# Minibinder design against Bacillus subtilis YpgQ

The target is the uncharacterized protein YpgQ from Bacillus subtilis.

Target sequence: MKELKQAEQIRTWVQSILTDESSGHDWHHVSRVADLAAYIGEKEKADLFIVETAALVHDLIDVKLPDTVRLSVSEVYDQLVFFGVGKENADRVIHIITRMSFRDRGKLAKEPLSIEGKAVQDADRLDAIGAVGIARAFMFAGAKGHGLYGDEQSAYAHFFHKLLRLKDMMNTDTARELAEERHNFMLQFVRQLEKDIPGIDAETS

Starting binder sequence: SVEEFRRELREIIEEGGDPMVQLIRALTAAYRAIRREGYEDEALKRAWRRFLRRATPDTLRVLADALRRVAERRGSEELVEGVEEIKREYLD

Folding the sequences together gives this model.
């Protein structure tokens, strides 16, 4: 099928952009988000081509990527069209990833996400919680030189500041069901961490 | 390593499938092999970045030519042969 070929081309291209020999973590995140988004999209009766495509390219425009790999919105659009994605479908994908990525989401949030966009956003948030989310949170803290606990920049503080709030931000019923189990696992982990480190939440100054 | 690249290239060709997908995979594998060997080259880096920003037959052909030139300059016969096979399979 034409869309299956397009999806394969897009996946391979994104993998080249995001995968390096020492890491592969950025590609693995995108791959997991694409799989979760497709699952949610199927249950929510979304257009799976749009869901998968948006999930695959959603991080390519992110300001957190190095300039050597980050793409502009027009570069993503042009490549989708080159792979044969119709203009209408390319516009739908661009609409999703720009509403997900830009720091001025307040200005763009006036237009609600499509069901496809909701599936992708929910999948992205789900990858930040549960067992994977715990692992990612500590890897991120380590990369930033942040400690395990003891201040507001710590991995421990990040659970309360953001990660434990994500369950309540899900857009779809399917994602809310998935988020419940992942959220509860994180609570168990945090509770154990608090037992193992008495006073973990004490002020340091 | 070059040996890992040649094994991966055989697998890519044997799988068949969409020529554009297989070409991107094959050239990415060659690029990674050259980097693992420490064969840094500014023209190759530019060709790679152009490809990442726009994956078309034209940018992939430029990348293949750059890969071949670096492999030849460094005396890696197996890398040269691999890139030439990619060009024959997908770019001729």
């Amino acid at each position: 099928m034409k869309e299956l070929k397009q999806a394969e081309q897009i996946r391979t291209w994104v993998q080249s952009i995001l995968t390096d020999e020492s890491s592969g973590h950025d590609w693995h995140h995108v791959s997991r988000v694409a799989d979760l988004a497709a699952y949610i999209g199927e249950k929510e009766k979304a257009d799976l081509f749009i869901v998968e495509t948006a999930a695959l390219v959603h991080d390519l425009i992110d300001v957190k990527l190095p300039d050597t790999v980050r793409l502009s919105v027009s570069e993503v659009y042009d490549q989708l069209v080159f792979f044969g994605v119709g203009k209408e479908n390319a516009d739908r994908v661009i609409h999703i990833i720009t509403r997900m990525s830009f720091r001025d989401r307040g200005k763009l949030a006036k237009e609600p996400l499509s069901i496809e966009g909701k599936a992708v956003q929910d999948a992205d948030r789900l990858d930040a919680i549960g067992a994977v989310g715990i692992a990612r949170a500590f890897m991120f803290a380590g990369a930033k030189g942040h400690g395990l606990y003891g201040d507001e920049q710590s991995a421990y503080a990040h659970f309360f500041h953001k990660l434990l709030r994500l369950k309540d931000m899900m857009n779809t019923d399917t994602a809310r069901e998935l988020a419940e189990e992942r959220h509860n696992f994180m609570l168990q982990f945090v509770r154990q961490l608090e037992k193992d480190i008495p006073g973990i939440d004490a002020e340091t100054s | 390593s070059v040996e890992e690249f040649r094994r991966e290239l055989r697998e890519i060709i044997e799988e068949g499938g969409d020529p554009m997908v297989q070409l991107i995979r094959a050239l990415t594998a060659a690029y990674r092999a050259i980097r693992r060997e420490g064969y840094e080259d500014e023209a190759l880096k530019r060709a790679w970045r152009r490809f990442l920003r726009r994956a078309t037959p034209d940018t992939l052909r430029v990348l293949a030519d750059a890969l071949r030139r670096v492999a030849e300059r460094r005396g890696s016969e197996e890398l040269v042969e691999g890139v030439e096979e990619i060009k024959r399979e997908y770019l001729d």

All structures and outcomes here are computed predictions, and none has been tested by experiment.

## Binder helices 2 and 3 and the adjoining loop

In step 1, the M20F+R36E+L52R+R54G variant is predicted to be a far weaker binder than the starting sequence. Binder F20 settles against target F82 and F83, which methionine only grazed. Binder R52 reaches target V69 and the I17 backbone, but lacks leucine's backbone hydrogen bond to target W13, and binder R25 leaves target T12. Glycine may loosen the binder loop, though no single mutation can be blamed. The start remains the parent sequence.

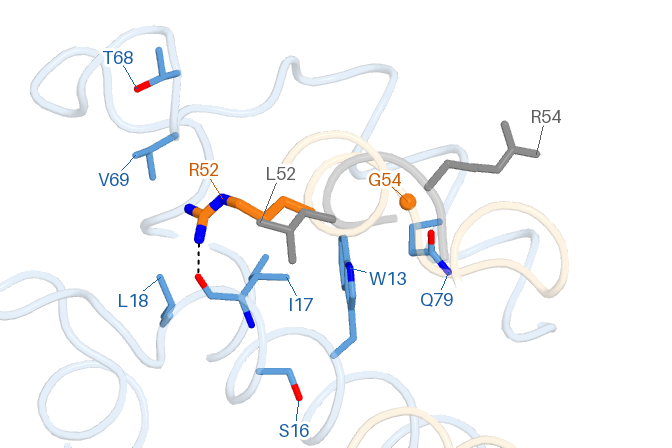
L52R and R54G near target W13, I17, V69 and Q79, with old side chains in gray, new ones in orange and target residues in blue. The close-ups each come from a single predicted structure, whose polar contacts are dashed; the text counts only contacts that most of the models share.

In step 2, adding V21T+R32Y+R36N+T56Y should make binding weaker. Binder T21 keeps valine's contacts with target E8 and T12 but loses Q9. Binder Y32 gains a hydrogen bond to the target T19 backbone, and binder Y56 rests on target F82 as threonine did. Poorer packing by the more polar T21 may outweigh the gain. The parent sequence stays.

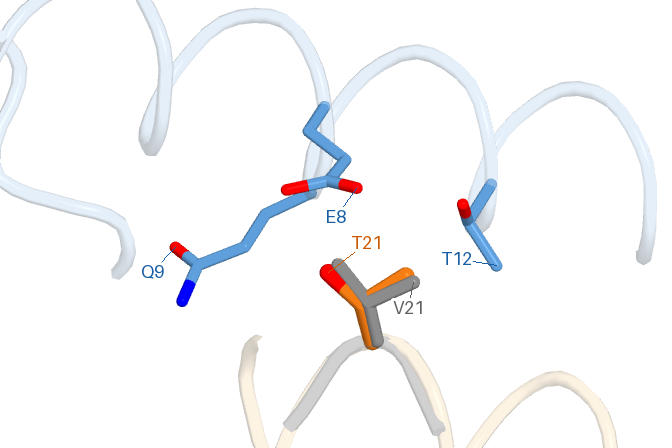
V21T beside target E8, Q9 and T12.

For the V21N+R54T variant of step 3, the modelled interface binds far worse, and the binder cannot be placed reliably. In the parent sequence, which is kept, V21 lies against target E8, Q9 and T12, while binder R54 hardly reaches the target. The loss of valine's nonpolar surface is therefore the likelier cause.

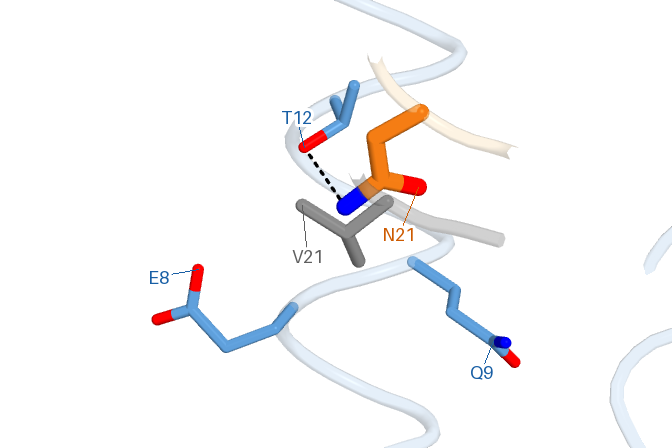
V21N with target E8, Q9 and T12.

In step 4, L52R+T56R likely wins on binding against the parent sequence. Binder R52 keeps leucine's backbone hydrogen bond to target W13 and its packing against I17, and adds target V69 and a hydrogen bond to the I17 backbone. Binder R56 still covers target F82 and now hydrogen bonds to target Q79. Arginine seems to suit both sites because its long stem packs while its tip donates hydrogen bonds. L52R also appears in step 1, so it does not guarantee a gain. Both mutations are carried forward.

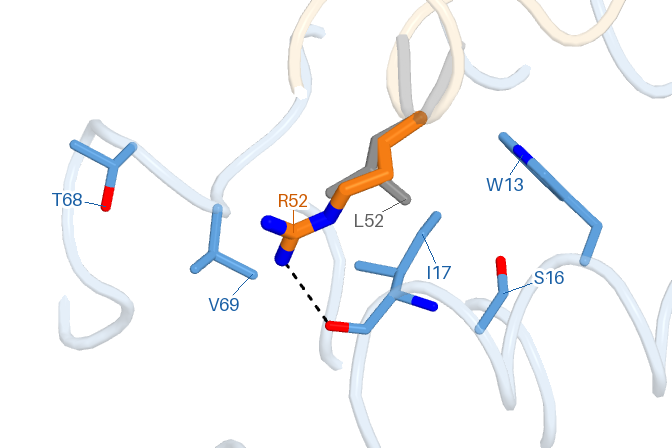
L52R among target W13, S16, I17, T68 and V69.

In step 5, M20L+R35K+L67M+R69E yields a binder expected to grip slightly more firmly than the parent sequence. Binder L20 leans on target F83, where methionine leaned on F82, and binder K35 forms a new salt bridge with target D20. Binder R52 also hydrogen bonds to the target T68 backbone. Binder positions 67 and 69 make no lasting contact. The small gain could come from packing or charge pairing, and all four mutations join the parent sequence.

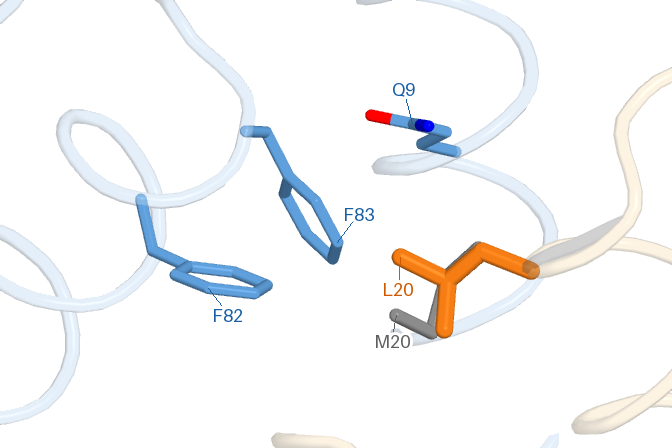
M20L beside target Q9, F82 and F83.

## The binder loop and the target surface from D78 to F83

In step 6, the P19E+R54S variant is predicted to be about as strong a binder as the parent sequence. Binder position 19 stays off the target, and serine at 54 only brushes target Q79, as arginine did. Binder R56 trades its hydrogen bond with target Q79 for one with the D78 backbone. The long side chain at 54 looks dispensable, but neither mutation is adopted here.

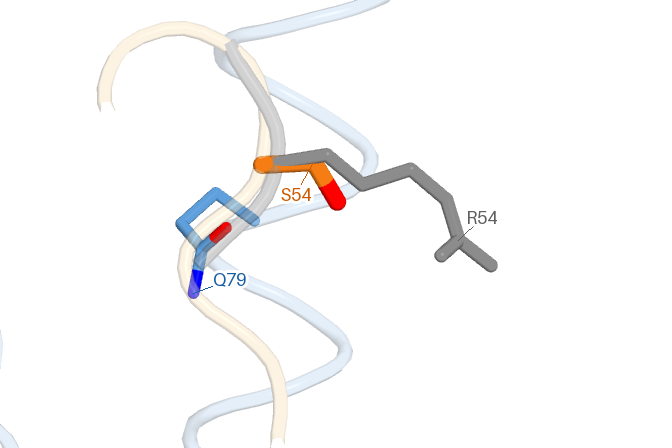
R54S next to target Q79.

In step 7, adding A33V+R54S+L60A+S76L should make binding tighter. Binder S54 again only skims target Q79, and the other mutated positions have no stable target contact. The changes appear elsewhere: binder L20 adds target F82, binder I24 meets target W13, and binder R53 meets target L71. Binder F51 leaves target S16, and binder R56 bonds to the target D78 backbone instead of Q79. Given the tie in step 6, the mutations away from the interface may help by adjusting how the binder's helices sit. All four enter the parent sequence.

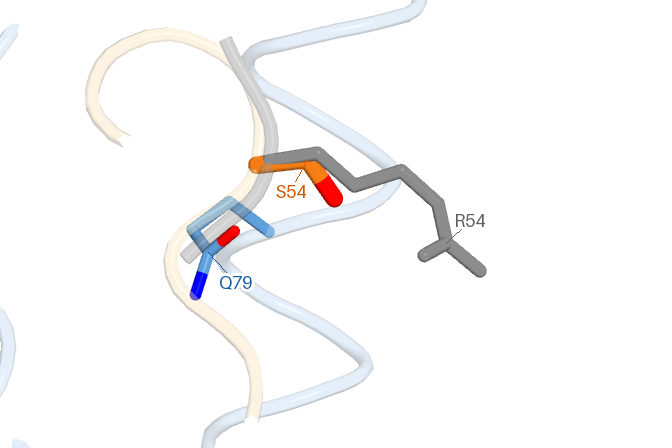
R54S and target Q79.

For the L20M+I34V+Y39R+R56T variant of step 8, the computed interface binds far worse. Binder M20 only grazes target F82 and F83, both of which leucine covered. Binder T56 still touches target F82 but lacks arginine's hydrogen bond to the D78 backbone. Binder positions 34 and 39 are off the interface, so a looser hold around the two aromatic rings is a plausible cause. The variant is dropped.

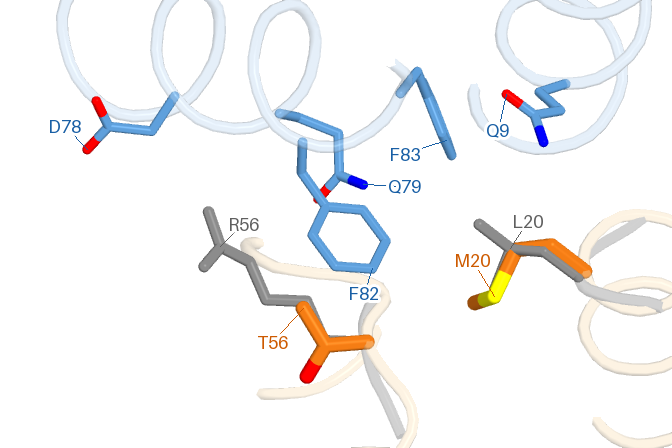
L20M and R56T with target Q9, D78, Q79, F82 and F83.

In step 9, S54R+R56T likely loses on binding against the parent sequence. The pair effectively moves an arginine along the binder loop. R54 takes over the hydrogen bond to the target D78 backbone and lies against D78 and F82, while binder T56 keeps only target F82. Similar contacts seem to be worth less when made from position 54, and the parent sequence stands.

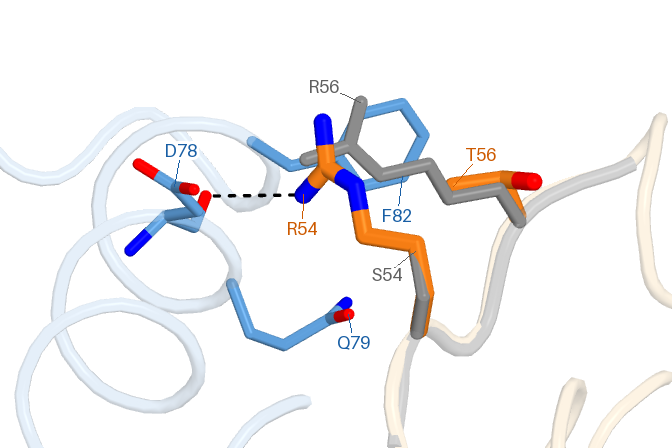
S54R and R56T facing target D78, Q79 and F82.

In step 10, A47V+A55P yields a binder predicted to grip less firmly. Binder P55 keeps alanine's backbone hydrogen bond to target Q79 and adds packing against W13 and Q79, while binder V47 stays clear of the target. However, binder L20, I24 and R25 lose target F82, W13 and T12, respectively. The closer fit at the loop may come at the expense of helix 2. Neither mutation is kept.

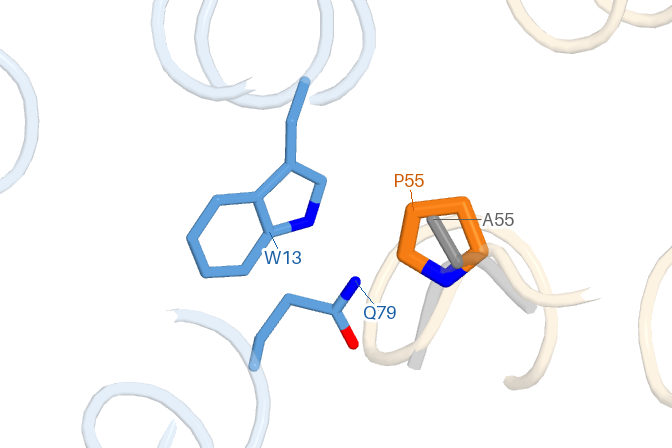
A55P beside target W13 and Q79.

In step 11, the L20M+S54R+R73E+L76N variant is modelled as a weaker binder than the parent sequence. Binder M20 holds target F82 but gives up F83, and binder positions 73 and 76 remain out of contact. Binder R54 gains a salt bridge with target D78, yet its neighbor R53 loses target L71 and its hydrogen bonds to the D67 and R70 backbones. The new charge pair apparently does not repay those losses, and the parent sequence is unchanged.

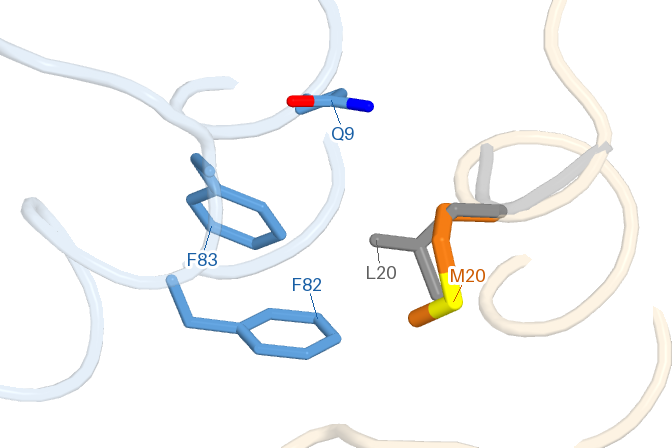
L20M near target Q9, F82 and F83.

## Binder positions 52 to 57 and the target loop around V69

In step 12, adding R52Y+R53L+A55T+R56E should make binding far weaker. No trustworthy binding arrangement emerges, so only the old contacts offer clues. All three binder arginines donate hydrogen bonds to the target backbone, and R53 also pairs with target E75. Leucine's side chain can do neither job, and glutamate at 56 could be repelled by target D78. The set is discarded.

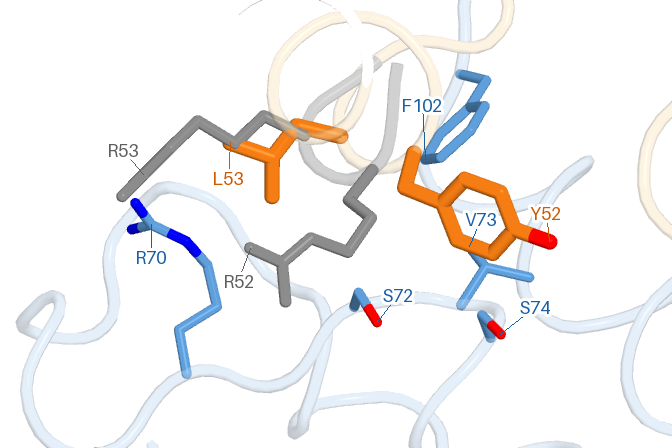
R52Y and R53L, with the old binder laid onto the new pose, near target R70, S72, V73, S74 and F102.

For the R52L+R56T+A60L+L76S variant of step 13, the predicted interface binds far worse. Each mutation restores a starting residue. Binder L52 keeps target W13 and I17 but loses V69 and the T68 backbone, and binder T56 loses the target D78 backbone. Binder positions 60 and 76 still make no contact, yet the L20 and I24 packing gained in step 7 disappears, which fits an indirect role for them. The parent sequence is retained.

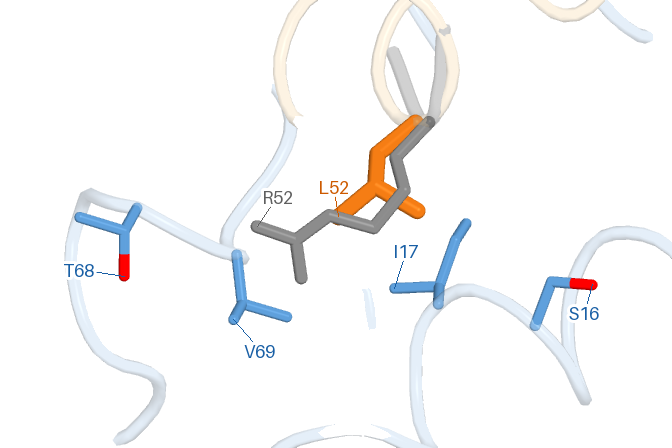
R52L among target S16, I17, T68 and V69.

In step 14, S54T+R56T likely loses on binding by a wide margin and is not adopted. The binder's position on the target becomes uncertain. Threonine at 56 is probably too short for arginine's bond to the target D78 backbone, but step 9 shares that mutation and suffers less. There R54 may partly compensate, whereas the branched T54, also present in step 3, may fit the binder loop poorly.

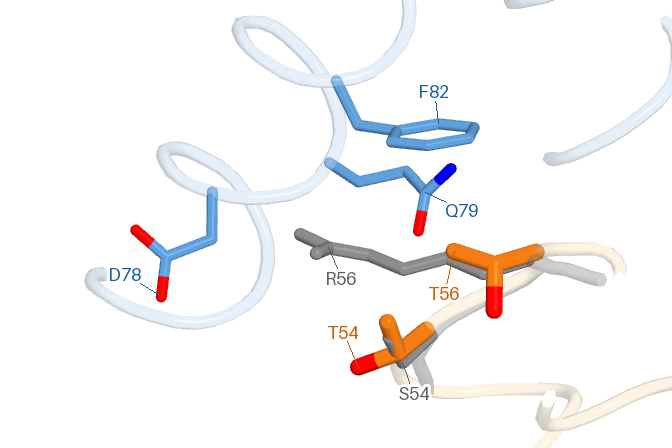
R56T and S54T with target D78, Q79 and F82.

In step 15, R53M+A55K+R56M+P57V yields a binder expected to grip far less firmly, again with no dependable placement. Methionine resembles arginine's stem but lacks its charged tip, which suggests that packing alone is not enough at binder positions 53 and 56. A bulky K55 or the loss of the rigid P57 could also disturb the binder loop. The parent sequence stays.

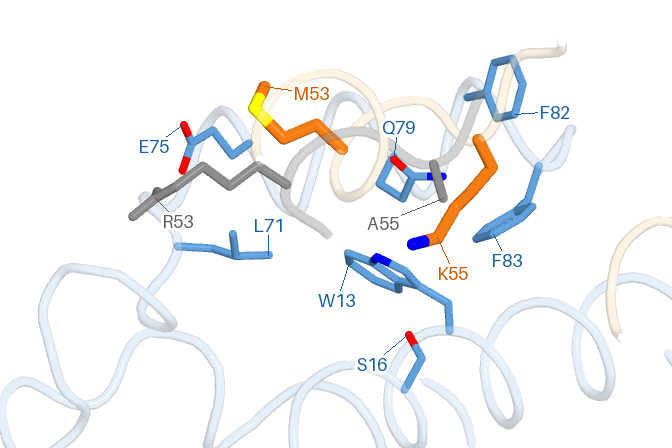
R53M and A55K near target W13, L71, E75, Q79 and F82.

## Binder positions 18 to 21 and the target's first helix

In step 16, the V21D+R56K variant is predicted to be a far weaker binder than the parent sequence. Binder D21 hydrogen bonds to target T12, but it loses valine's packing against E8 and Q9 and puts a negative charge beside target E8. Binder K56 keeps the positive charge and the contact with target F82, but not the bond to the D78 backbone. Repulsion and the missing bond may both contribute, and neither mutation is kept.

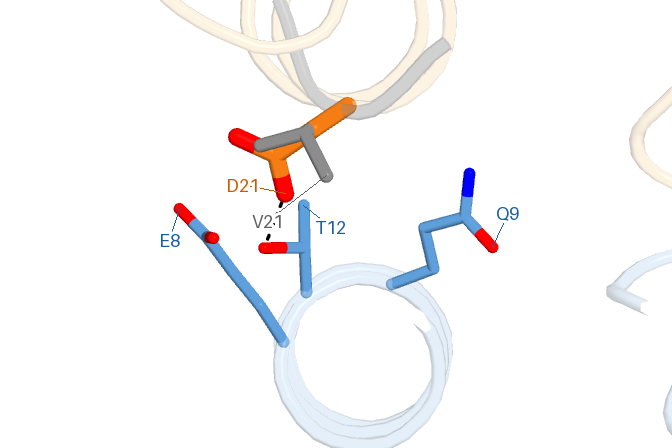
V21D beside target E8, Q9 and T12.

In step 17, adding D18R+L20M+A55H+R56W should make binding far weaker, and the modelled complex is too uncertain to read. In the parent sequence, D18 forms a salt bridge with target K5 and a hydrogen bond with Q9, so arginine there would face a like charge. Large rings at binder positions 55 and 56 may also crowd the loop. The variant is set aside.

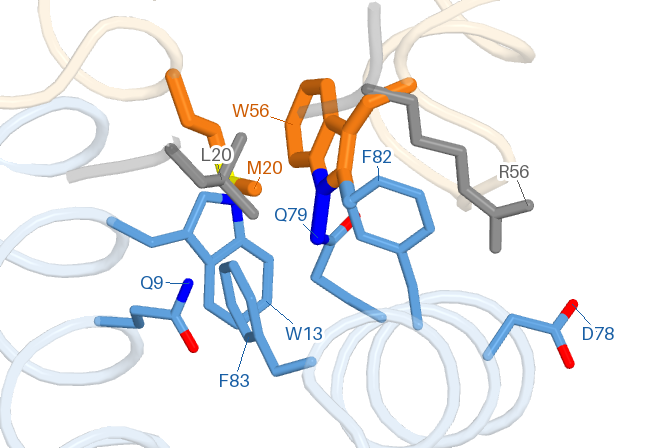
R56W and L20M with target Q9, W13, D78, Q79, F82 and F83.

For the L20M+V21N+R53K+R56V variant of step 18, the computed interface binds far worse. Binder K53 keeps arginine's hydrogen bonds to the target D67 and R70 backbones but not its salt bridge with E75. Binder M20 loses target F83, binder N21 loses target E8, and binder V56 loses the target D78 backbone. Binder D18 also parts from target K5. The losses are too widespread to assign to one mutation, and the parent sequence stands.

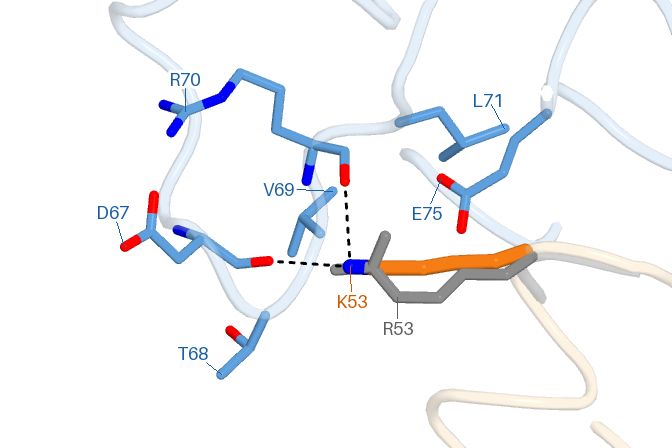
R53K along target D67, T68, V69, R70, L71 and E75.

## What the YpgQ surface wants from a binder

The best design is the one from step 7, which is predicted to bind far better than the start, with a confidently modelled interface. It carries M20L+A33V+R35K+L52R+R54S+T56R+L60A+L67M+R69E+S76L.

Final binder sequence: SVEEFRRELREIIEEGGDPLVQLIRALTAAYRVIKREGYEDEALKRAWRRFRRSARPDTARVLADAMREVAERRGLEELVEGVEEIKREYLD

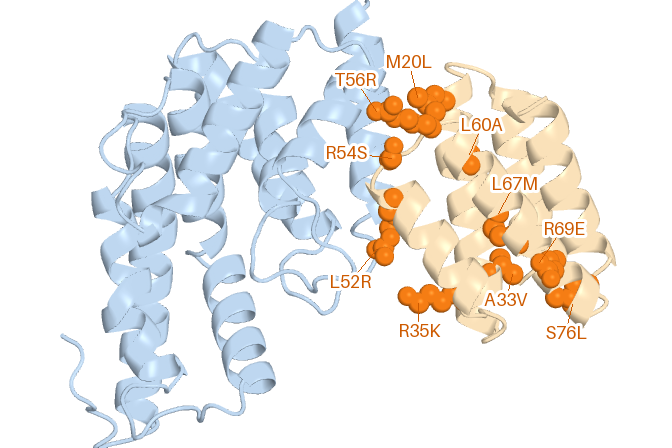
The final complex, with the target in pale blue, the binder in pale orange and side chains that differ from the start as orange spheres.

Every step changes several residues, so the preferences at single positions are inferences. Along binder helix 2, the predictions favor aliphatic side chains: L20 on target F82 and F83, V21 on target E8, Q9 and T12, and I24 on target T12 and W13. Just before that helix, they favor an acidic residue at binder position 18 to pair with target K5.

They also favor arginine at binder positions 52, 53 and 56, where it combines packing with hydrogen bonds to the target backbone. R52 spans target I17, T68 and V69, R53 ties the target's D67 to L71 loop to E75, and R56 links target D78 and F82. Between them, small residues suffice, with serine at binder position 54 and alanine at 55, whose backbone bonds to target Q79. Positions outside the interface, such as binder 33, 60 and 76, may help indirectly.

The predictions disfavor variants with a polar or acidic residue at binder position 21, methionine in place of leucine at 20, threonine at 54, a larger residue at 55, or a replacement for any of the three arginines, even lysine. Extra salt bridges to target D20 or E21 appear in several variants predicted to bind more weakly, so they are unlikely to make up for lost central contacts.